# Fitting a nanobody to a DUF2187 protein

How do you cover a greasy patch of protein without stranding the polar groups that run through it? That is the problem posed by our target, a DUF2187 domain-containing protein from Secundilactobacillus, possibly represented by just one domain. Its strands and loops mix hydrophobic side chains with arginine, asparagine and exposed backbone, and a polar group that gives up water generally needs a new partner.

The target sequence: MGEMSEIGAGRLVRCQHAQMRKSFIGRVHRVFGNRLVVEVMNFHFHDRRVVEQNQYKMVVEANDAKAMPIISCQQRKG

The starting nanobody: EVQLVESGGGLVQAGGSLRLSCVASGIDVGTSILAWYRQPPGNERDWVATILRGSTYYADSVKGRFTVSRDNAKNTLYLQMNSLEPEDTATYYCWDYLNEIWGQGTLVTVSS

Here is the predicted structure of the unmutated complex.
Amino acid sequence: MGEMSEIGAGRLVRCQHAQMRKSFIGRVHRVFGNRLVVEVMNFHFHDRRVVEQNQYKMVVEANDAKAMPIISCQQRKG
Amino acid sequence: EVQLVESGGGLVQAGGSLRLSCVASGIDVGTSILAWYRQPPGNERDWVATILRGSTYYADSVKGRFTVSRDNAKNTLYLQMNSLEPEDTATYYCWDYLNEIWGQGTLVTVSS
Repeated sequence: MGEMSEIGAGRLVRCQHAQMRKSFIGRVHRVFGNRLVVEVMNFHFHDRRVVEQNQYKMVVEANDAKAMPIISCQQRKG
Repeated sequence: EVQLVESGGGLVQAGGSLRLSCVASGIDVGTSILAWYRQPPGNERDWVATILRGSTYYADSVKGRFTVSRDNAKNTLYLQMNSLEPEDTATYYCWDYLNEIWGQGTLVTVSS
């Protein structure tokens, strides 16, 4: 069997950011030194205003982002 | 408060079909990243399928037999299971990646 492929662009990361009340899920758009520019993919409704003000893009410190697979304990691309 | 409630499990003969439901509250199923997992008796939970925006992903063992879908009006995630095999026997759970919440599970038993 061939390898399981991620469908879609970029890596999914679980992120935290000082302007956000809760963690969110982003897709990495660009890596920038020790920072990531991420597209906000999934977020808590309490953070909607911040997400909309930033047009669904956030700059996250690499230390505040954790790579997440589409599957939690099995090999699978997002 | 986020809550996921699975239903639709039961006893089914090998080769049969079953549709599981996961009704959500506190999240919008239409914009959430959600998955199905299953736990066979005496084993760890295994990934089954994930829905991410307009894309779906499946474990090799179920590809072609299982289909994930959602009904946004009912805020419900579905797992259509066809051509069931005894090895599909497990408790099936839905999972919300953002909130890291499991449902309580629904038992599927496939008999030969």

Every effect described here rests on a computed rating of a modelled interface, so neither structures nor outcomes are measured. Numbering runs sequentially along each chain rather than following an antibody scheme. Each mutant is built on, and compared with, the best design so far, which we call the reference.

## 1. I33R and Y58L

This pair is predicted to be strongly deleterious. In the reference, Ile33 of the binder's CDR1 rests on target Ile25 and Asn42, and its backbone hydrogen-bonds to Asn42. Binder Tyr58, in CDR2, has no regular contact. The mutant cannot be placed reliably on the target. A long, charged arginine on a hydrophobic patch is the likelier culprit, though the changes are not separated.

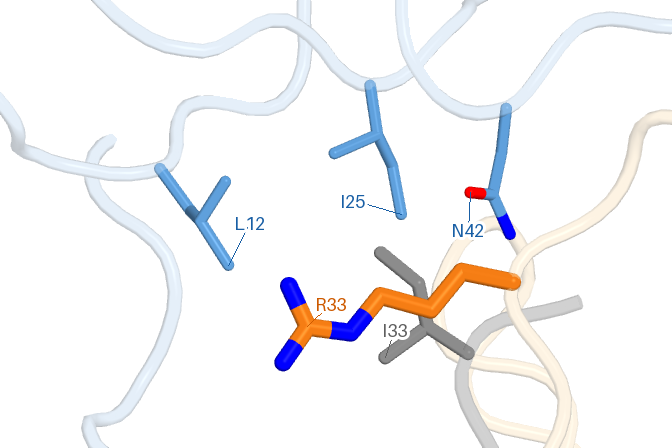
I33R near target Leu12, Ile25 and Asn42, with the old side chain gray, the new one orange and target residues blue, as in all the close-ups. Each close-up shows one of several predicted models, with close polar atoms joined by dashes; a bond that most other predictions lack is treated as absent in the text.

## 2. S32A and Y57K

Together these are predicted to be neutral, and the reference stays. In the binder's CDR1, Ala32 grazes target Asn42 just as serine does. In CDR2, Tyr57 only brushes target Ile70, and lysine loses that touch. Both positions seem too peripheral for these changes to matter much.

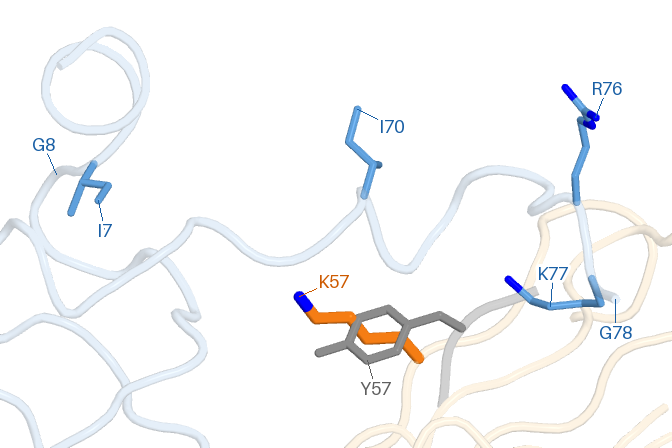
Y57K with target Ile70, Arg76 and Lys77.

## 3. I33V

Predicted binding is weaker. Valine keeps the branched, nonpolar character of binder Ile33 but is one carbon shorter, and no dependable pose emerges. We can infer that, in this reference, the extra reach helps the side chain sit against target Ile25 and Asn42.

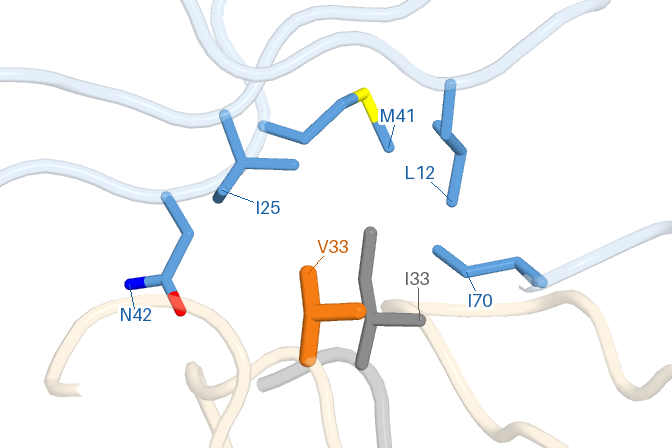
I33V among target Leu12, Ile25, Met41 and Asn42.

## 4. R53W

Tryptophan at this CDR2 position is predicted to be deleterious. It lies against target Met41, as the binder's arginine does, so the large ring gains no new partner. Meanwhile, in CDR3, binder Tyr97 loses its hydrogen bond to the backbone of target Ile70. The bulk may disturb how the binder sits, but the contacts do not settle the cause.

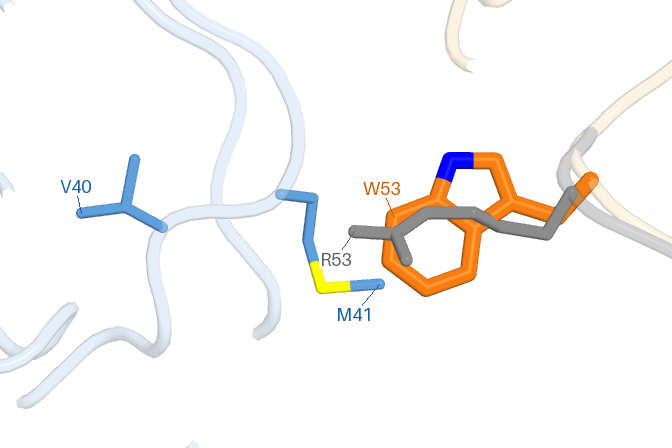
R53W beside target Val40 and Met41.

## 5. R53T, Y97F and L98P

Predicted binding is much weaker, and the pose becomes uncertain. Besides shortening binder residue 53, this mutant alters the heart of CDR3. There, binder Tyr97 covers target Met68 and Ile70, Leu98 nestles among target Phe24, Ile25, Asn42 and Phe43, and both backbones hydrogen-bond to target Arg14. Phenylalanine removes the hydroxyl that can reach the Ile70 backbone, while proline constrains the loop and replaces leucine's branched side chain. Any of these could contribute.

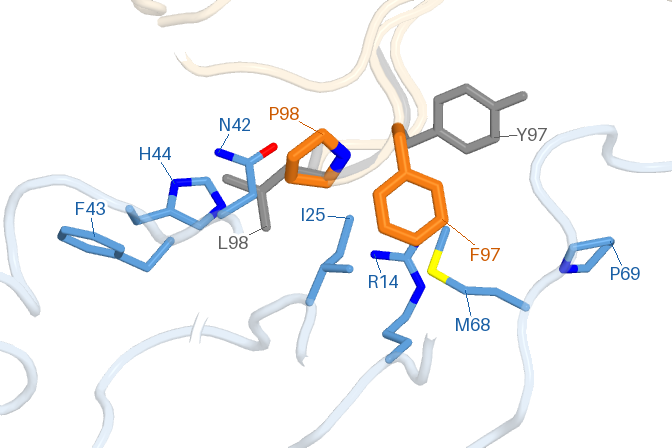
Y97F and L98P, with the mutant laid onto the reference pose, near target Arg14, Ile25, Phe43 and Met68.

## 6. D28Y and R53G

This combination is predicted to be beneficial and becomes the reference. Asp28, in the binder's CDR1, has no steady partner, whereas Tyr28 lies against target Phe43 and Phe45, a natural setting for an aromatic ring. Gly53 keeps only a faint touch on target Met41.

The whole binder shifts. Its Gly26 gains a backbone-to-backbone hydrogen bond with target Phe45, and its Thr31 meets Met41 and hydrogen-bonds to that residue's backbone. In exchange, binder Ile33 leaves target Ile25, Trp47 leaves target Ile71, and Tyr97 gives up its bond to target Ile70. The ring may draw CDR1 in while glycine makes room, but the credit belongs to the pair.

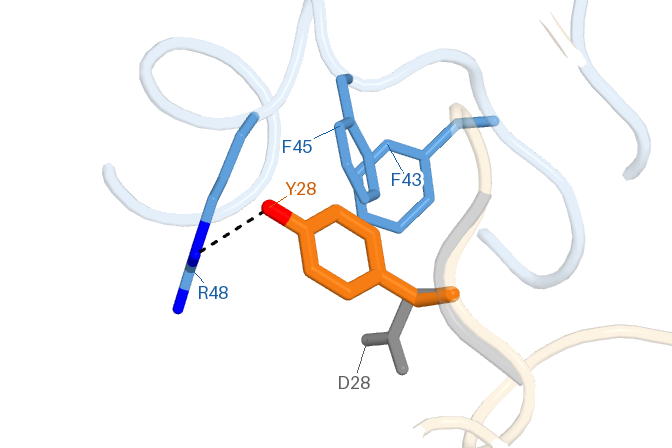
D28Y, with the old binder laid onto the new pose, near target Phe43, Phe45 and Arg48.

## 7. I33V, L52V and Y57E

Predicted binding is stronger, so all three changes carry forward. Binder Val33 retains target Leu12, Met41 and the backbone bond to Asn42, while shedding isoleucine's packing against Asn42 and Ile71. In CDR2, Val52 keeps target Leu12 but releases Met41. Neither tyrosine nor glutamate at binder position 57 engages the target.

These trimmed contacts do not explain the gain. Notice, though, that I33V alone is deleterious in mutant 3. Its effect may depend on the shifted pose, or its companions may compensate for it.

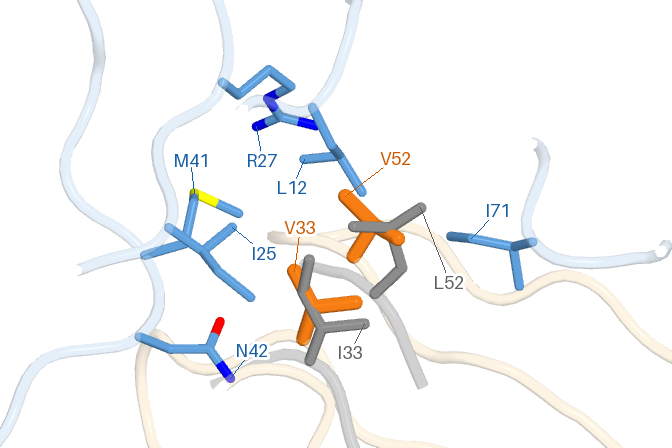
I33V and L52V near target Leu12, Arg27, Met41 and Asn42.

## 8. I27V, G53L and Y97R

These three are predicted to be strongly deleterious, and no trustworthy complex results. In the reference, binder Ile27 in CDR1 skims target Phe43, and Gly53 skims target Met41. Binder Tyr97 is more deeply involved, resting on target Met68 and Ile71. Putting a charge on that hydrophobic surface is plausibly costly, as is restoring bulk at position 53.

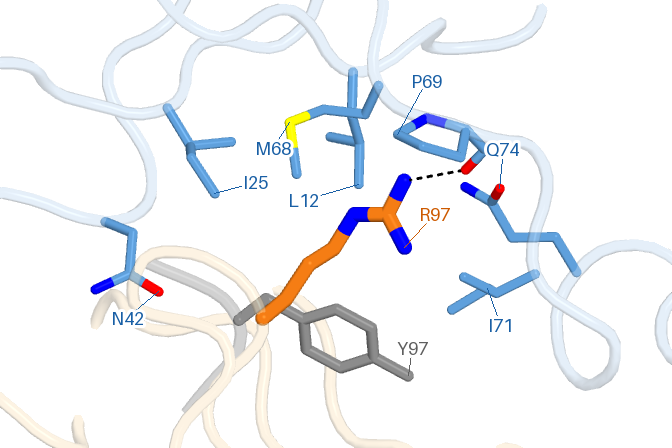
Y97R near target Ile25, Met68 and Ile71.

## 9. L98I

With this single change, predicted binding is much weaker. Binder Leu98 fits among target Phe24, Ile25, Asn42, Phe43 and His44, with a backbone bond to Arg14. Isoleucine has the same atoms but branches closer to the backbone, and that is enough to leave the pose unresolved. This pocket appears to select for shape as well as hydrophobicity.

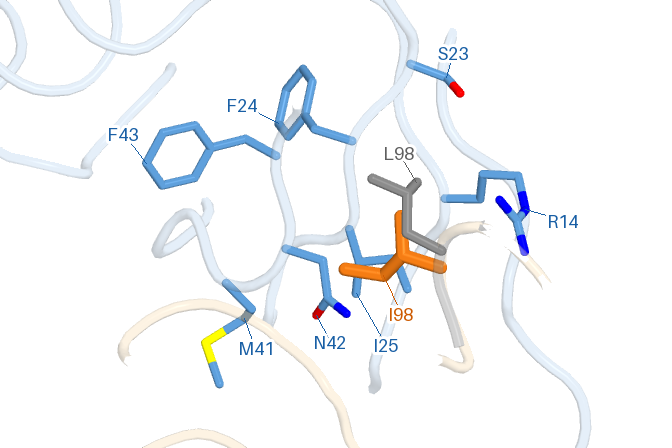
L98I, with the mutant laid onto the reference pose, among target Arg14, Phe24, Ile25 and Phe43.

## 10. T31M and G53M

The two methionines are predicted to be strongly deleterious, yielding no credible pose. Binder Thr31 hydrogen-bonds to the backbone of target Met41 and sits against Met41 and Tyr56. Methionine has no hydroxyl to offer and needs more room. The second methionine replaces binder Gly53, also next to target Met41, so crowding may compound the polar loss.

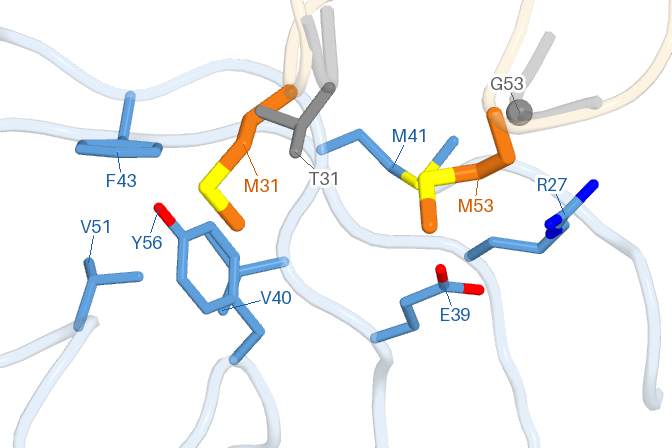
T31M and G53M, with the mutant laid onto the reference pose, near target Arg27, Met41 and Tyr56.

## 11. E100I

Here the change is predicted to be deleterious. Glu100, in the binder's CDR3, forms a salt bridge with target Arg14, which isoleucine merely brushes. Losing the charge pairing is the simplest explanation.

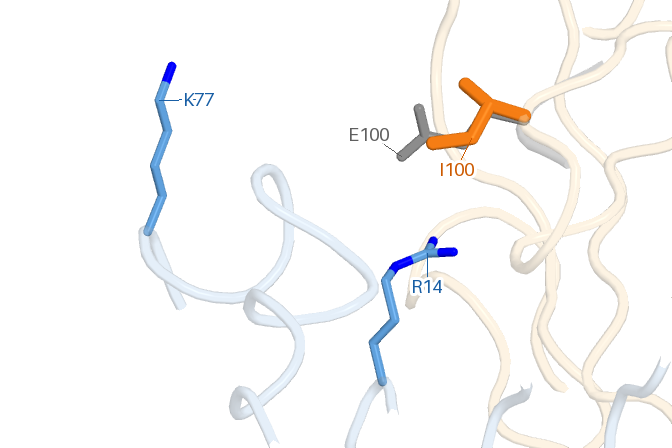
E100I with target Arg14 and Lys77.

## 12. N99H

This CDR3 change is predicted to be beneficial, giving us a new reference. Binder Asn99 hydrogen-bonds to target His44, and histidine keeps that bond while also packing against His44. A polar ring can do both jobs, which probably accounts for the gain. It comes despite losses in CDR1: binder Gly26 drops its bond to target Phe45, and binder Thr31 and Ser32 ease away from target Met41 and Asn42, respectively.

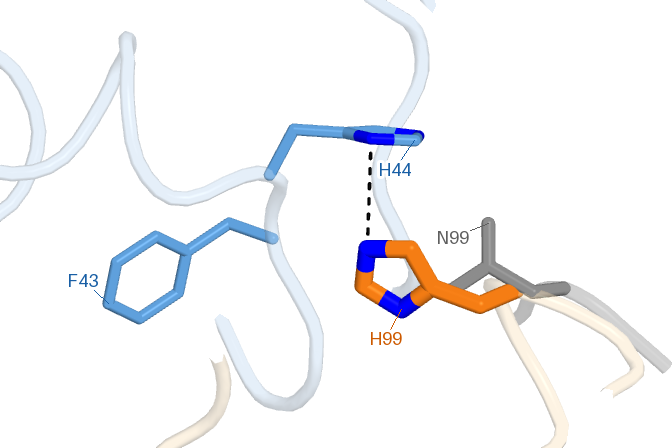
N99H beside target Phe43 and His44.

## 13. T50S and L98Q

Predicted binding is far weaker, with no settled placement. In the binder's CDR2, serine removes a methyl group from Thr50, which leans on target Ile71. Glutamine brings a polar amide to the pocket that binder Leu98 fills beside target Phe24, Ile25 and Phe43. Given the result with isoleucine, position 98 is the stronger suspect.

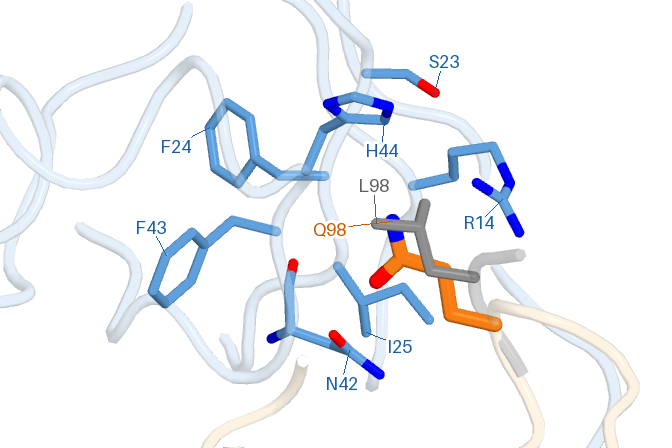
L98Q among target Phe24, Ile25, Asn42 and Phe43.

## 14. G53K, D96W and L98I

This mutant is predicted to be strongly deleterious, and its position on the target is unclear. L98I, already costly alone, could suffice. In addition, tryptophan replaces the carboxylate of Asp96 in the binder's CDR3, which hydrogen-bonds to target Asn42, and Lys53 brings a positive charge near target Arg27. Their separate effects remain unknown.

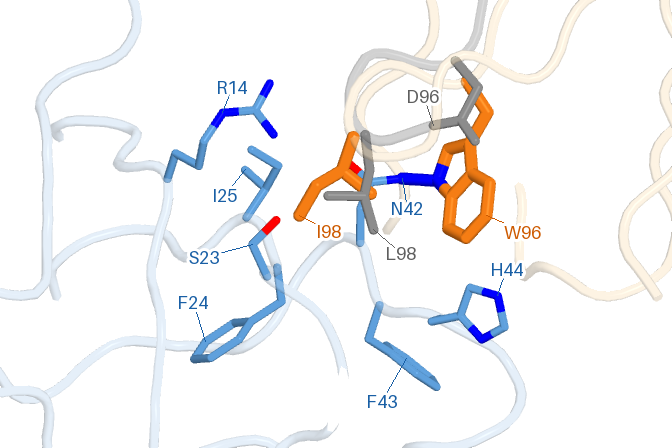
L98I and D96W near target Arg14, Phe24, Asn42 and His44.

## 15. G26A, T31V and Y97F

Modest as these changes look, predicted binding is much weaker. Binder Ala26 makes fuller contact with target Phe45 than glycine does. Phe97 keeps the backbone bond to target Arg14 and the contact with Met68, and adds Ile71. Val31 still meets target Tyr56 but, lacking threonine's hydroxyl, loses the bond to the Met41 backbone. That loss is the most visible explanation, though it is not isolated, and the added packing does not rescue the mutant.

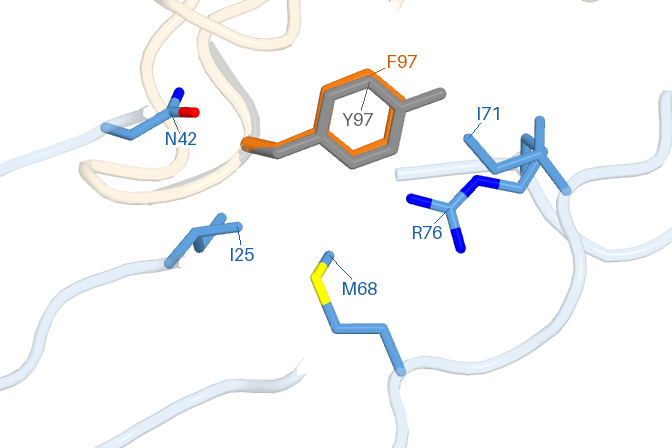
Y97F near target Ile25, Met68 and Ile71.

## 16. V33Y and H99S

The pair is predicted to be strongly deleterious. Binder Tyr33 keeps target Leu12 and the backbone bond to Asn42, but trades Met41 for Ile25 and Met68. Ser99 loses both the hydrogen bond and the packing with target His44. Elsewhere, binder Ser32, Val52 and Leu98 gain contacts with target Asn42, Met41 and Arg14, respectively. These apparently cannot offset the loss of His44, the larger ring at position 33, or both.

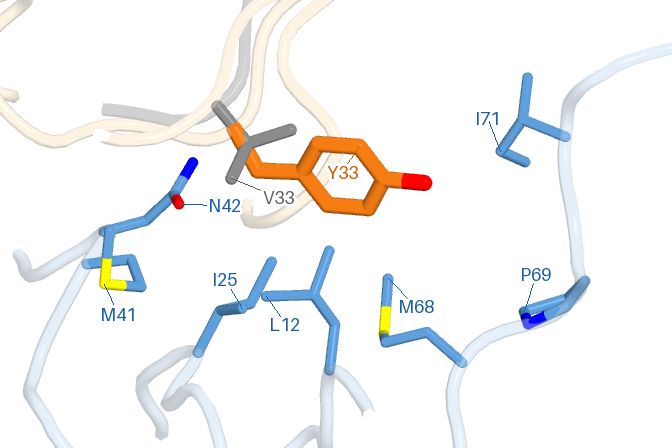
V33Y among target Leu12, Ile25, Met41 and Met68.

## 17. T50M, A59K and D96N

Predicted binding is again much weaker. Binder Met50 reaches target Leu12 and Ile70 instead of Ile71, while position 59 in CDR2 stays out of contact. Asn96 resembles aspartate in shape, yet loses the hydrogen bond to target Asn42.

The pose moves, too. Binder Thr31 and Val33 gain contacts with target Asn42, and Val33 with Ile25, but Tyr28 leaves target Phe43 and Thr31 loses target Tyr56 and the Met41 backbone. Changes outside CDR1 thus seem able to dislodge that loop.

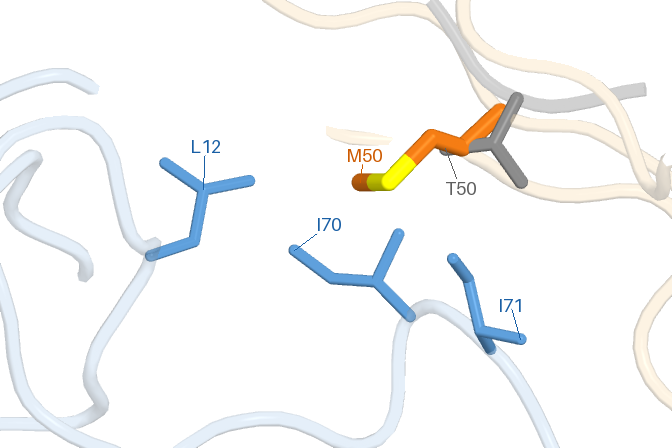
T50M near target Leu12, Ile70 and Ile71.

## 18. V33T

This substitution is predicted to be strongly deleterious, and a reliable pose is lost. Threonine nearly matches valine's shape, with a hydroxyl in place of a methyl. Because binder Val33 lies against target Leu12 and Met41, the likely cost is burying a polar group in nonpolar surroundings.

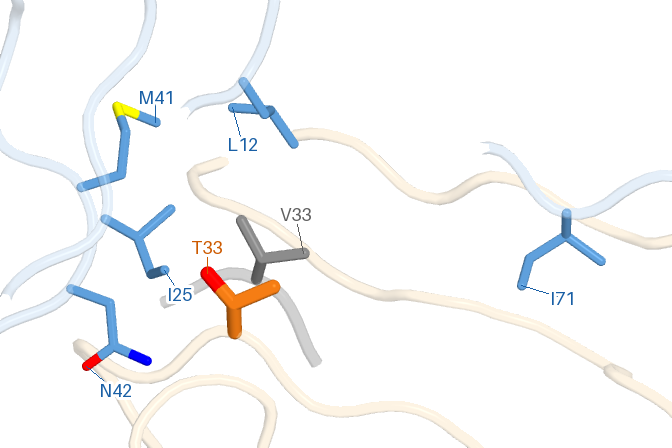
V33T among target Leu12, Ile25 and Met41.

## 19. S32P, D96M and Y97R

Predicted binding is far weaker, without a convincing pose. Proline constrains the binder's CDR1 right between Thr31 and Val33. Met96 removes the carboxylate that partners target Asn42, and Arg97 replaces the ring resting on target Met68. Each is a plausible liability, and we cannot divide the blame.

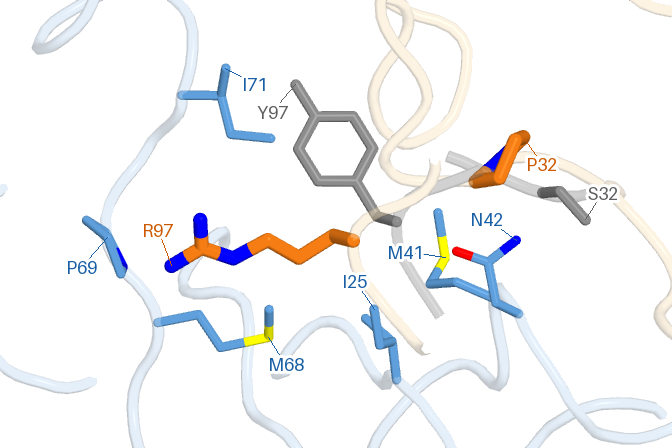
Y97R and S32P near target Ile25, Met41, Asn42 and Met68.

## What this target wants

The best design overall is mutant 12, carrying D28Y, I33V, L52V, R53G, Y57E and N99H. Its predicted binding is much stronger than the starting nanobody's, and its interface is modelled with confidence.

Its sequence: EVQLVESGGGLVQAGGSLRLSCVASGIYVGTSVLAWYRQPPGNERDWVATIVGGSTEYADSVKGRFTVSRDNAKNTLYLQMNSLEPEDTATYYCWDYLHEIWGQGTLVTVSS

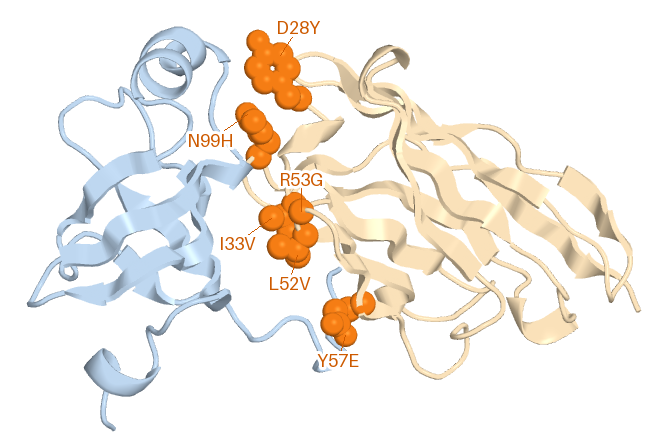
The whole final complex, with the target pale blue, the binder pale orange and side chains that differ from the start as orange spheres.

In the binder's CDR3, the predictions favor leucine specifically at 98, in the pocket around target Phe24, Ile25 and Phe43. They also favor histidine at 99 against target His44 and an acid at 100 opposite target Arg14. With evidence only from combined changes, they support keeping Asp96 for target Asn42 and Tyr97 over target Met68.

In CDR1, they favor a compact, nonpolar residue at 33 against target Leu12 and Met41. Combined changes also point to an aromatic ring at 28 on target Phe43 and a hydroxyl at 31 for the Met41 backbone. In CDR2, the favored set is Thr50 on target Ile71, Val52 on target Leu12 and Arg27, and glycine at 53.

The binder's framework adds modelled contacts that no mutant tests: Asp46 forms a salt bridge with target Arg76, Trp47 meets target Gln74, and Tyr37 and Trp102 join CDR3's Trp95 around target Lys77.

The predictions argue against polarity at binder position 33, altered branching at 98 and losing the charge at 100, and less directly against bulk at 53 or arginine at 97. They favor matching shape and preserving polar partners over simply adding contacts.